# Designing a minibinder for a phage head morphogenesis domain-containing protein

The target is a phage head morphogenesis domain-containing protein from Mycobacteriaceae, or possibly one domain of it.

Target sequence: MTDLNDAADALLRLLERNVGAAHTGLQNAFYAILPSGDWTIETKGAVVAGLVEVYPHALRGAIDMTAEMVAAWYDALAPDEPYSATVPDEIVTDERIAESIGWAIRTATTAETALAQLAGSVQRAVLDAQRATVAHNAAAEGVRYRRHTNYAGACDWCLVMATRGAIYTSTASAVRGHDNCRCIAVPERSGSSYETPAMVLDAEARYAEARRQLEAEGSPTSLDAIVKRMDAMSIQQQVSA

Starting minibinder: MDFFEKLEEKFDKKEFKNPPEKRLIKRILKRILKRMEEIEGQNNPEVVKFFKPFMENFVEQTVDTFRELYDFLMGRR

Predicted complex (target, then binder):
């Protein structure tokens, strides 16, 4: 029997190594093309022009490696099943990569902030590749998948997605993430077991309380309203490692 | 390309004996070598200058990562 919690946590550790390598490449490229002087419109333009030449190659390398790791991981979760995982043809377009560069540079007030924003988008891209590869194969195999998180920095949206269990088949909303996201997809394949992490059980309780508060106030209880209330409730929340 | 060709030869000879692990890592090396050829074909020495050391380090880390993943998944830790 495959312990999906251990398998998911192992994959996350290995994805962190891929993200780290991609961050190192990004940092080296960024400072190699950064002109001396102030963070001006001209400096931003030069950085964008240089990054467009280098960043897509680093990012696609990380994405390709992630997808192959995930396909192997997918197969190993149910080794007796005849299905063999494949890598999606295209996970991110060159246009999306260029948009990410432009956004990170245009919105940054300092070069350091720009690098931090690019680094966060690298992490999102790696995790998006994981989720896209699982969704691709789950659809092909005819199984469902769940969202999994076990990190203190998970946002309430990701935590609520994780409370839903293995309900996802193949949707764009279930594969998306945000910058610095550490949530992955875990397929429900035969011969496996899964235990909801304690932080997700806590988020389930916070969701129920947030909904109760909104009902008592006569306020809307849409998903967005509940998540917003959960965020407000978390002012006292301590960060768990 | 000498680095990646040497790594592929090392991979084929002795370092990765299990057929599933070998097939997986070979697919990954093939994708990386293809991308490196595309980069070198762009005739942009700054791209090659910064990207080649990145890819060499990234490939070595990835080989170690897949070996660890394979050992975990197949219960060989």
């Amino acid at each position: 029997m495959t312990d999906l919690n251990d398998a998911a946590d192992a994959l996350l550790r290995l994805l962190e190594r891929n993200v780290g390598a991609a961050h190192t490449g990004l940092q080296n490229a960024f400072y190699a093309i950064l002109p001396s002087g102030d963070w001006t419109i001209e400096t931003k333009g030069a950085v964008v022009a240089g990054l467009v030449e280098v960043y897509p190659h680093a990012l696609r390398g990380a994405i390709d490696m992630t997808a192959e790791m995930v396909a192997a991981w997918y197969d190993a979760l149910a080794p007796d099943e005849p299905y063999s995982a494949t890598v999606p043809d295209e996970i991110v377009t060159d246009e999306r990569i260029a948009e990410s560069i432009g956004w990170a540079i245009r919105t940054a007030t300092t070069a350091e902030t720009a690098l931090a924003q690019l680094a966060g988008s690298v992490q999102r891209a790696v995790l998006d590749a994981q989720r896209a590869t699982v969704a691709h194969n789950a659809a092909a195999e005819g199984v469902r998948y769940r969202r999994h998180t076990n990190y203190a920095g998970a946002c309430d949206w990701c935590l609520v997605m994780a409370t839903r269990g293995a309900i996802y088949t193949s949707t764009a909303s279930a594969v998306r993430g945000h910058d610095n996201c550490r949530c992955i997809a875990v397929p429900e394949r035969s011969g496996s077991s899964y235990e909801t992490p304690a932080m997700v059980l806590d988020a389930e309780a916070r969701y129920a309380e947030a909904r109760r508060q909104l009902e008592a106030e006569g306020s809307p209880t849409s998903l967005d309203a509940i998540v917003k209330r959960m965020d407000a409730m978390s002012i006292q929340q301590q960060v768990s490692a | 390309m000498d680095f990646f060709e040497k790594l592929e030869e090392k991979f084929d000879k002795k370092e990765f004996k299990n057929p599933p692990e070998k097939r997986l890592i070979k697919r990954i090396l093939k994708r990386i070598l293809k991308r490196m050829e595309e980069i070198e074909g762009q005739n942009n020495p700054e791209v090659v200058k910064f990207f080649k050391p990145f890819m060499e380090n990234f490939v070595e880390q990835t080989v170690d990562t897949f070996r660890e993943l394979y050992d975990f998944l197949m219960g060989r830790r």

All structures and binding outcomes here are computed predictions, not experimental measurements.

## 1. Gln61Thr

Q: Binder Gln61, in helix 3, only grazes target Arg17 and Ala21. What does Gln61Thr do?

A: Predicted binding is improved, and this design becomes the baseline. Thr61 rests against target Arg17, Asn18 and Ala21, while binder Arg23 gains a salt bridge to target Asp75. A short, branched side chain probably fits this close approach of helices better.

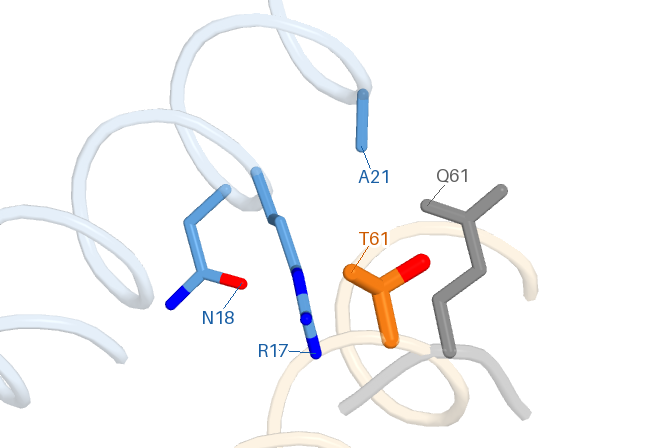
Gln61Thr, with the old side chain gray, the new one orange, and target Arg17, Asn18 and Ala21 blue. These views use one predicted model apiece and draw its polar contacts as dashes; a bond that most other predictions lack is treated as absent in the text.

## 2. Arg27Lys/Glu68Lys

Q: Binder Arg27, in helix 2, pairs with target Glu68 and hydrogen-bonds to the target's Ala85 backbone. The binder's own Glu68, in helix 3, pairs with target Arg17. How does Arg27Lys/Glu68Lys fare?

A: Predicted affinity falls sharply, and no reliable binding arrangement emerges. Placing a positive charge opposite target Arg17 is a plausible cause, though neither change is isolated.

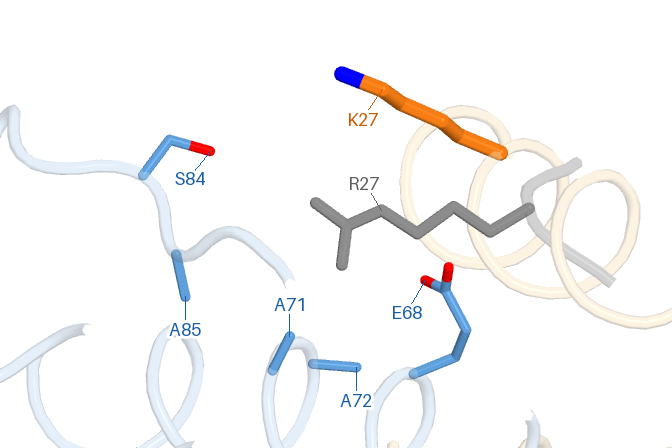
Arg27Lys overlaid on the earlier pose, near target Glu68 and Ala85.

## 3. Leu24Ala/Glu68Leu/Phe72Tyr

Q: Binder Leu24, in helix 2, touches target Glu68. In helix 3, binder Glu68 pairs with target Arg17, and binder Phe72 covers target Asp6 and Ala10. What follows from Leu24Ala/Glu68Leu/Phe72Tyr?

A: The design scores below the baseline, and its placement is uncertain. Leucine cannot keep the salt bridge and alanine offers less packing, either of which could contribute.

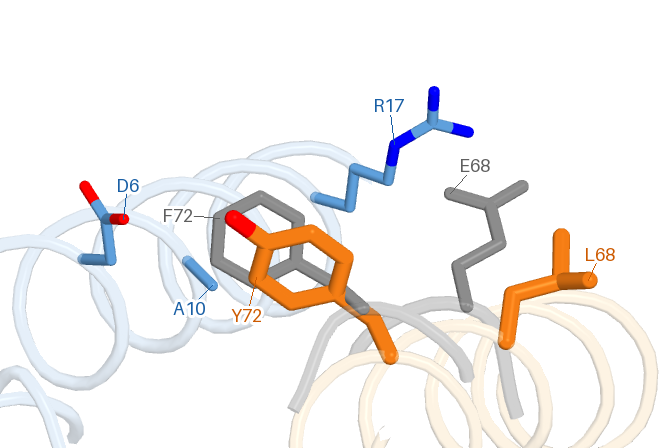
Phe72Tyr and Glu68Leu with target Asp6, Ala10 and Arg17.

## 4. Ile32Leu/Asn44Tyr

Q: Binder Ile32, in helix 2, contacts target Met65, and binder Asn44, in a loop, hydrogen-bonds to target Glu53. What is the effect of Ile32Leu/Asn44Tyr?

A: Predicted affinity decreases. There is no dependable pose to inspect, but bulky tyrosine may be unable to reproduce the loop's hydrogen bond.

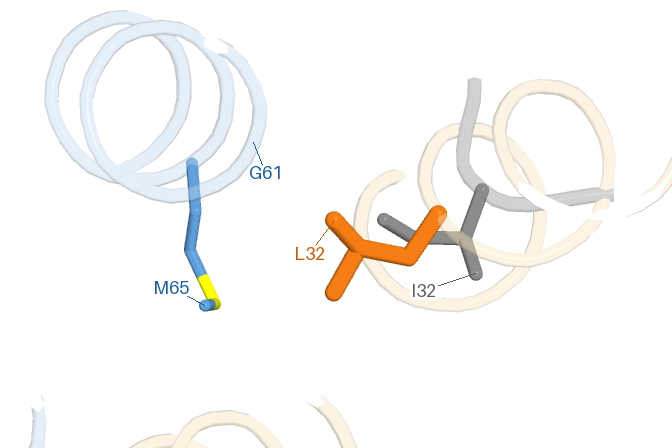
Ile32Leu beside target Gly61 and Met65.

## 5. Leu69Gln/Leu73Val

Q: In helix 3, binder Leu69 lies against target Ala10, Leu14 and Trp73, and binder Leu73 against target Ala7. How does Leu69Gln/Leu73Val compare?

A: Predicted binding is reduced, with no trustworthy pose. Polar glutamine probably suits this hydrophobic patch poorly, and valine has less reach than leucine.

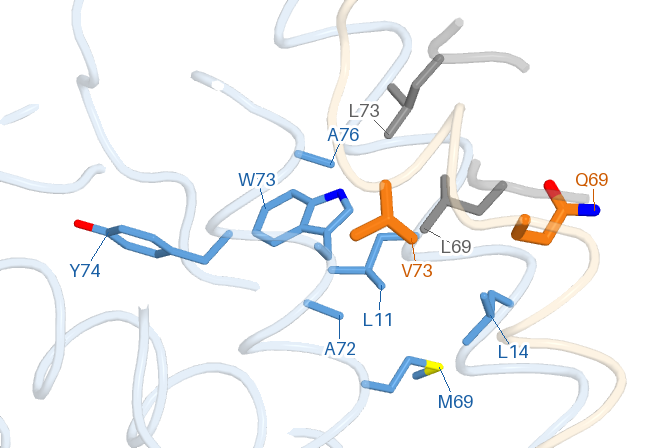
Leu69Gln/Leu73Val overlaid on the earlier pose, near target Leu11, Leu14, Trp73 and Ala76.

## 6. Phe50Glu

Q: Binder Phe50, early in helix 3, touches target Ala29 and Val54. What happens with Phe50Glu?

A: Predicted affinity falls, and the binder cannot be placed confidently. Glutamate would likely shed water against these nonpolar residues without finding a compensating charge.

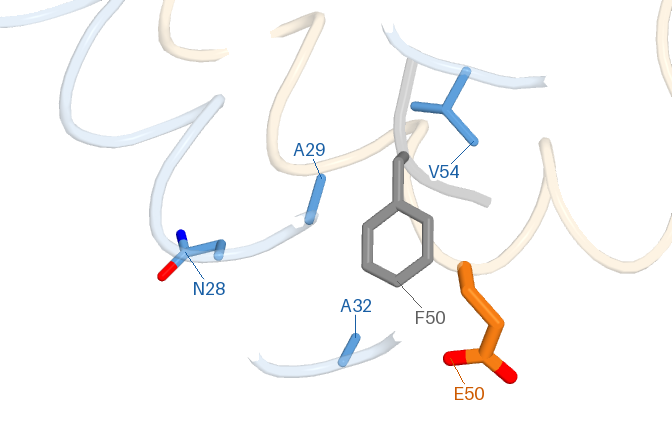
Phe50Glu overlaid on the earlier pose, near target Ala29 and Val54.

## 7. Thr65Val

Q: Binder Thr65, in helix 3, contacts target Leu14 and Arg17. Thr65Val swaps its hydroxyl for a methyl group. What results?

A: This design scores below the baseline. Val65 meets target Leu14 and Met69, but the binder shifts and its Arg23 loses the salt bridge to target Asp75. Since threonine and valine are similar in shape, the hydroxyl may help position the helix.

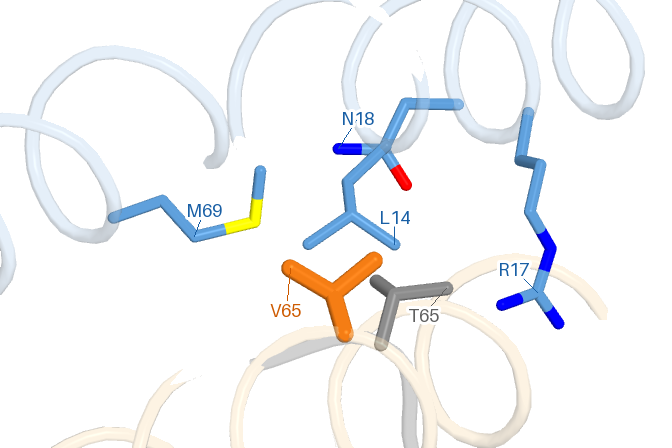
Thr65Val among target Leu14, Arg17, Asn18 and Met69.

## 8. Arg35Lys/Phe51Tyr

Q: Binder Arg35, in helix 2, pairs with target Asp64 and touches the target's like-charged Arg60. Binder Phe51, in helix 3, rests on target His57 and Ala58. What does Arg35Lys/Phe51Tyr do?

A: Predicted binding is greatly reduced, leaving the pose unresolved. Lysine's more limited hydrogen bonding or burial of tyrosine's hydroxyl could be responsible.

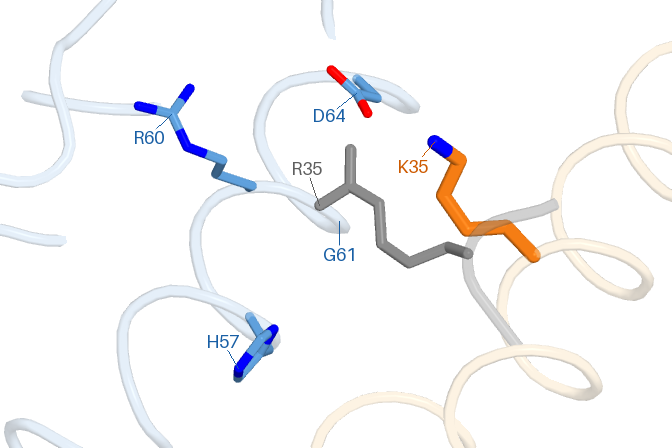
Arg35Lys with target His57, Arg60 and Asp64.

## 9. Glu68Asp/Leu69Met

Q: Binder Glu68 pairs with target Arg17, while its helix 3 neighbor Leu69 contacts target Ala10, Leu14 and Trp73. How does Glu68Asp/Leu69Met fare?

A: Predicted affinity decreases, and no firm pose emerges. Charge and hydrophobicity are preserved, suggesting that length or shape matters at one or both positions.

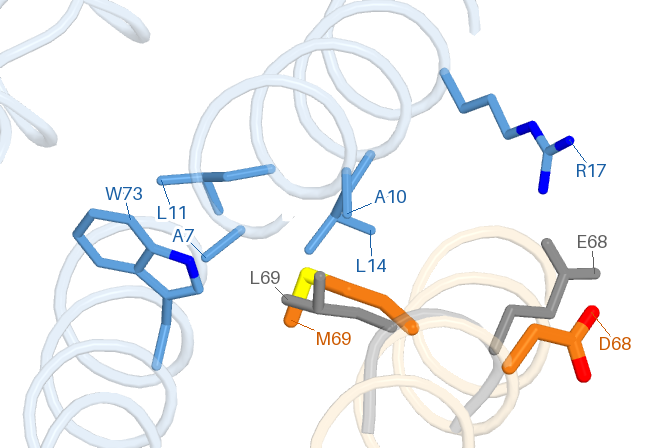
Glu68Asp/Leu69Met with target Ala10, Leu14, Arg17 and Trp73.

## 10. Arg31Tyr/Phe72Lys/Arg76Gln

Q: Binder Arg31, in helix 2, forms a salt bridge with target Glu68. In helix 3, binder Phe72 touches target Asp6 and Ala10, while binder Arg76 has no lasting contact. What comes of Arg31Tyr/Phe72Lys/Arg76Gln?

A: Predicted affinity rises, and all three changes enter the baseline. Tyr31 lies against target Gly61, Asp64 and Met65, hydrogen-bonding to that aspartate. Binder Arg35 trades its salt bridge with target Asp64 for a hydrogen bond to target His57, and binder Ile32 leaves target Met65. Lys72 sits near the target's like-charged Arg13, and Gln76 finds no steady partner. Tyrosine's mix of packing and hydrogen bonding may help, but its share cannot be separated.

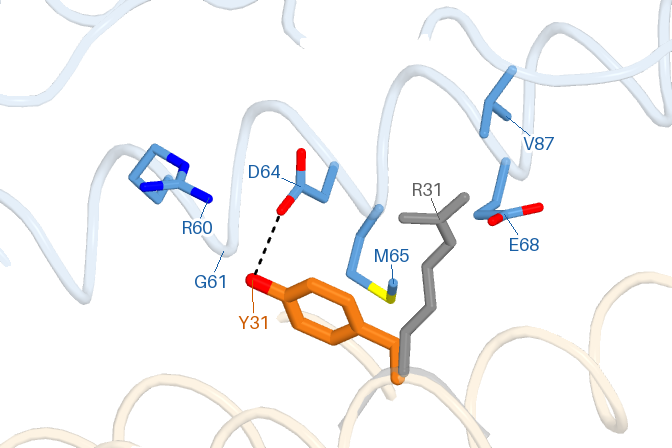
Arg31Tyr with target Gly61, Asp64, Met65 and Glu68.

## 11. Asn43Lys/Phe58Ile

Q: Binder Asn43, in a loop, has no persistent target contact. Binder Phe58, in helix 3, touches target Asn18, Ala62 and Met65. What is the effect of Asn43Lys/Phe58Ile?

A: The design scores far above the baseline and replaces it. Ile58 contacts target Ala21, Ala62 and Met65. Farther along, binder Thr65, Glu68 and Leu69 gain contacts with target Met69, Leu14 and Leu11, respectively. The smaller side chain may let the helix settle closer, although Lys43 could also contribute.

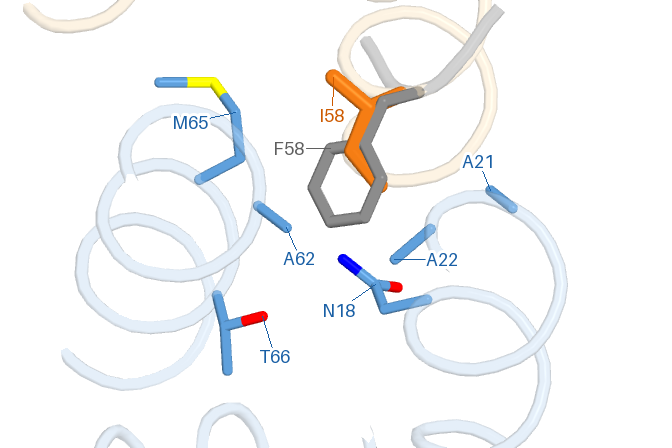
Phe58Ile among target Asn18, Ala21, Ala62 and Met65.

## 12. Phe54Ala

Q: Binder Phe54, in helix 3, covers target Ala22, Gly25 and Ala58. What does Phe54Ala do?

A: Predicted affinity falls steeply. Ala54 touches only target Ala21, and binder Arg35 loses its bond to target His57. The small target residues probably form a hollow that a ring fills and a methyl group cannot.

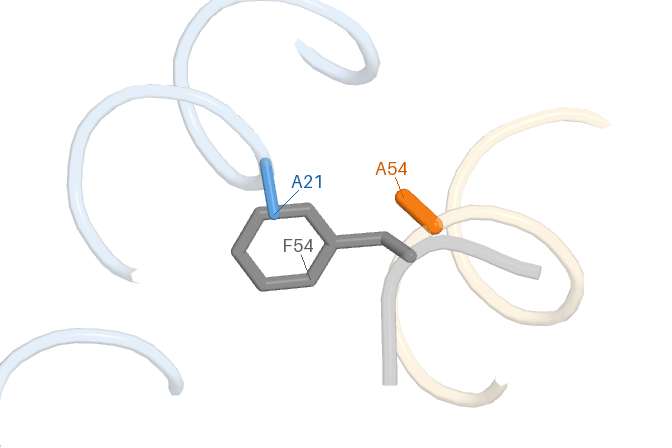
Phe54Ala near target Ala21, with the old binder overlaid on the new pose.

## 13. Glu21Val/Ile32Val/Phe51Ile

Q: Binder Glu21 and Ile32, in helix 2, lack steady target contacts, while binder Phe51 rests on target His57. How does Glu21Val/Ile32Val/Phe51Ile compare?

A: It scores far below the baseline. Ile51 reaches target Val54, His57 and Ala58, and neither valine engages. Binder Phe50 loses target Val54, and binder Glu68 loses target Leu14. The ring may matter, or the valines may destabilize helix 2; the contacts do not settle which.

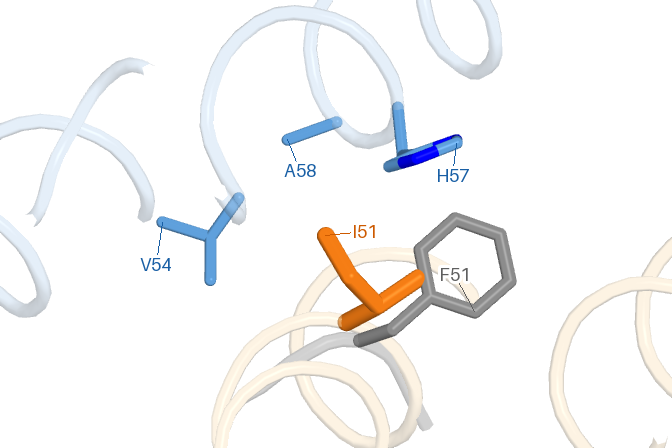
Phe51Ile with target Val54, His57 and Ala58.

## 14. Arg27Lys/Ile32Val/Val47Ile

Q: Binder Arg27 pairs with target Glu68, binder Ile32 has no lasting contact, and binder Val47, in helix 3, touches target His57. What follows from Arg27Lys/Ile32Val/Val47Ile?

A: Predicted binding is reduced. Lys27 keeps the salt bridge, Val32 stays unengaged, and Ile47 touches target Glu53 and His57. Binder Asn44 loses its bond to target Glu53, and binder Thr61 and Thr65 lose some packing. The larger Ile47 may nudge the loop and helix, though the cause is not isolated.

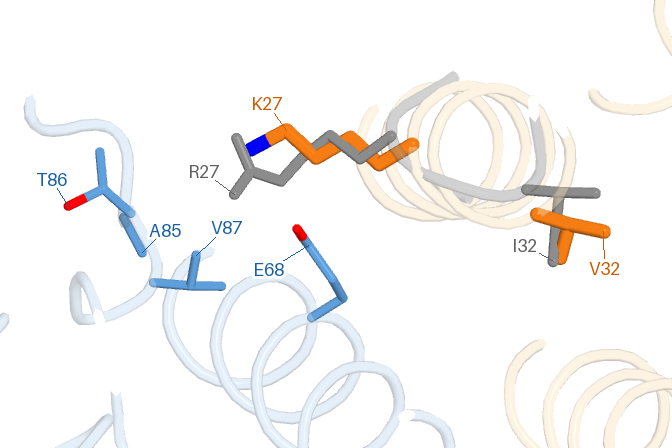
Arg27Lys and Ile32Val with target Glu68, Ala85 and Val87.

## 15. Arg35Lys/Phe50Met

Q: Binder Arg35 hydrogen-bonds to target His57, and binder Phe50 contacts target Ala29 and Val54. What happens with Arg35Lys/Phe50Met?

A: Predicted affinity decreases greatly. Met50 keeps the same partners, but Lys35 loses the hydrogen bond and merely brushes target Arg60. Binder Asn44 and Gln76 also lose the bonds they make in the baseline to target Glu53 and Asp3. Both designs containing Arg35Lys fare much worse, which suggests that arginine matters, though neither tests it alone.

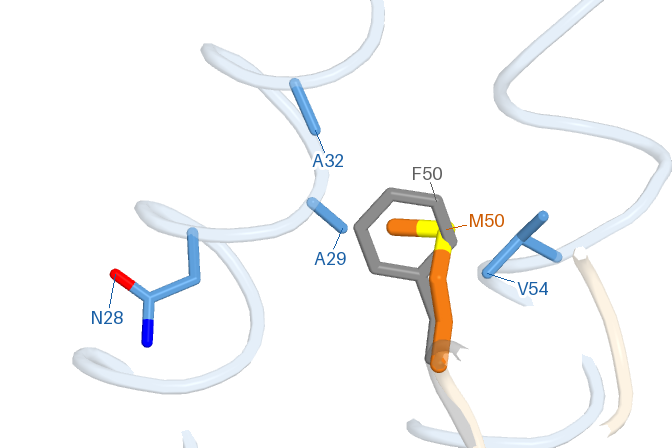
Phe50Met beside target Ala29 and Val54.

## 16. Ile28Leu/Thr65Val

Q: Binder Ile28, in helix 2, touches target Met65, and binder Thr65 now contacts target Leu14 and Met69. How does Ile28Leu/Thr65Val fare?

A: Predicted binding is strongly reduced. Leu28 keeps its partner, Val65 meets target Leu14 and Arg17, and binder Ile58 and Thr61 lose some packing. As in design 7, removing the hydroxyl may unsettle helix 3, with Leu28 possibly adding to the cost.

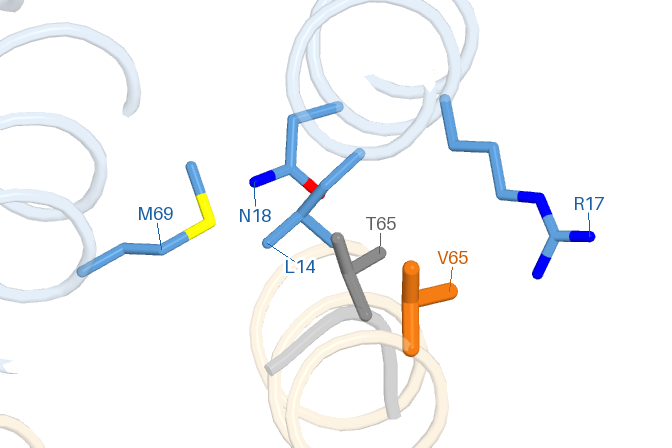
Thr65Val with target Leu14, Arg17, Asn18 and Met69.

## What this target wants

Design 11 is the best overall and scores far above the start, carrying Arg31Tyr/Asn43Lys/Phe58Ile/Gln61Thr/Phe72Lys/Arg76Gln.

Final sequence: MDFFEKLEEKFDKKEFKNPPEKRLIKRILKYILKRMEEIEGQKNPEVVKFFKPFMENIVETTVDTFRELYDKLMGQR

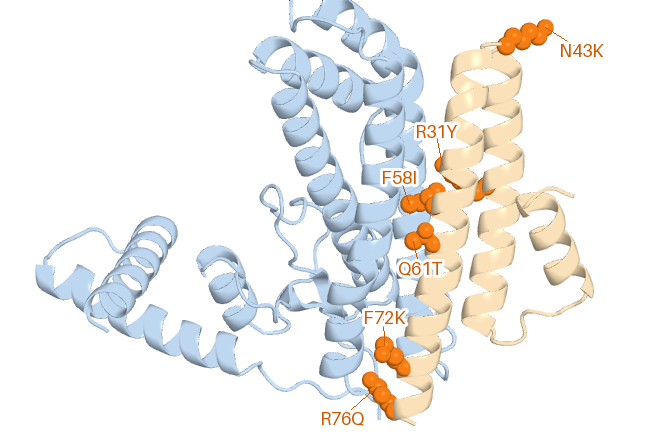
The final complex, with the target pale blue, the binder pale orange, and side chains that differ from the start as orange spheres.

The predictions favor a binder whose helix 3 matches the target's contours: Phe54 over target Ala22, Gly25 and Ala58, nonpolar Phe50 by target Ala29 and Val54, and compact threonines at 61 and 65. Single changes support each of these. Combined changes also suggest favoring branched Ile58, aromatic Phe51, Leu69 against target Leu14 and Trp73, and Glu68 opposite target Arg17.

On helix 2, the favored design has Tyr31 against target Asp64 and Met65, Arg35 bonded to target His57, and Arg23 and Arg27 paired with target Asp75 and Glu68.

The predictions disfavor shrinking binder Phe54 to alanine, placing charged or polar groups on the hydrophobic patches at binder positions 50 and 69, and removing the negative charge at binder position 68. Even a swap as conservative as Thr65Val lowers predicted affinity, so extra hydrophobicity alone is a poor guide.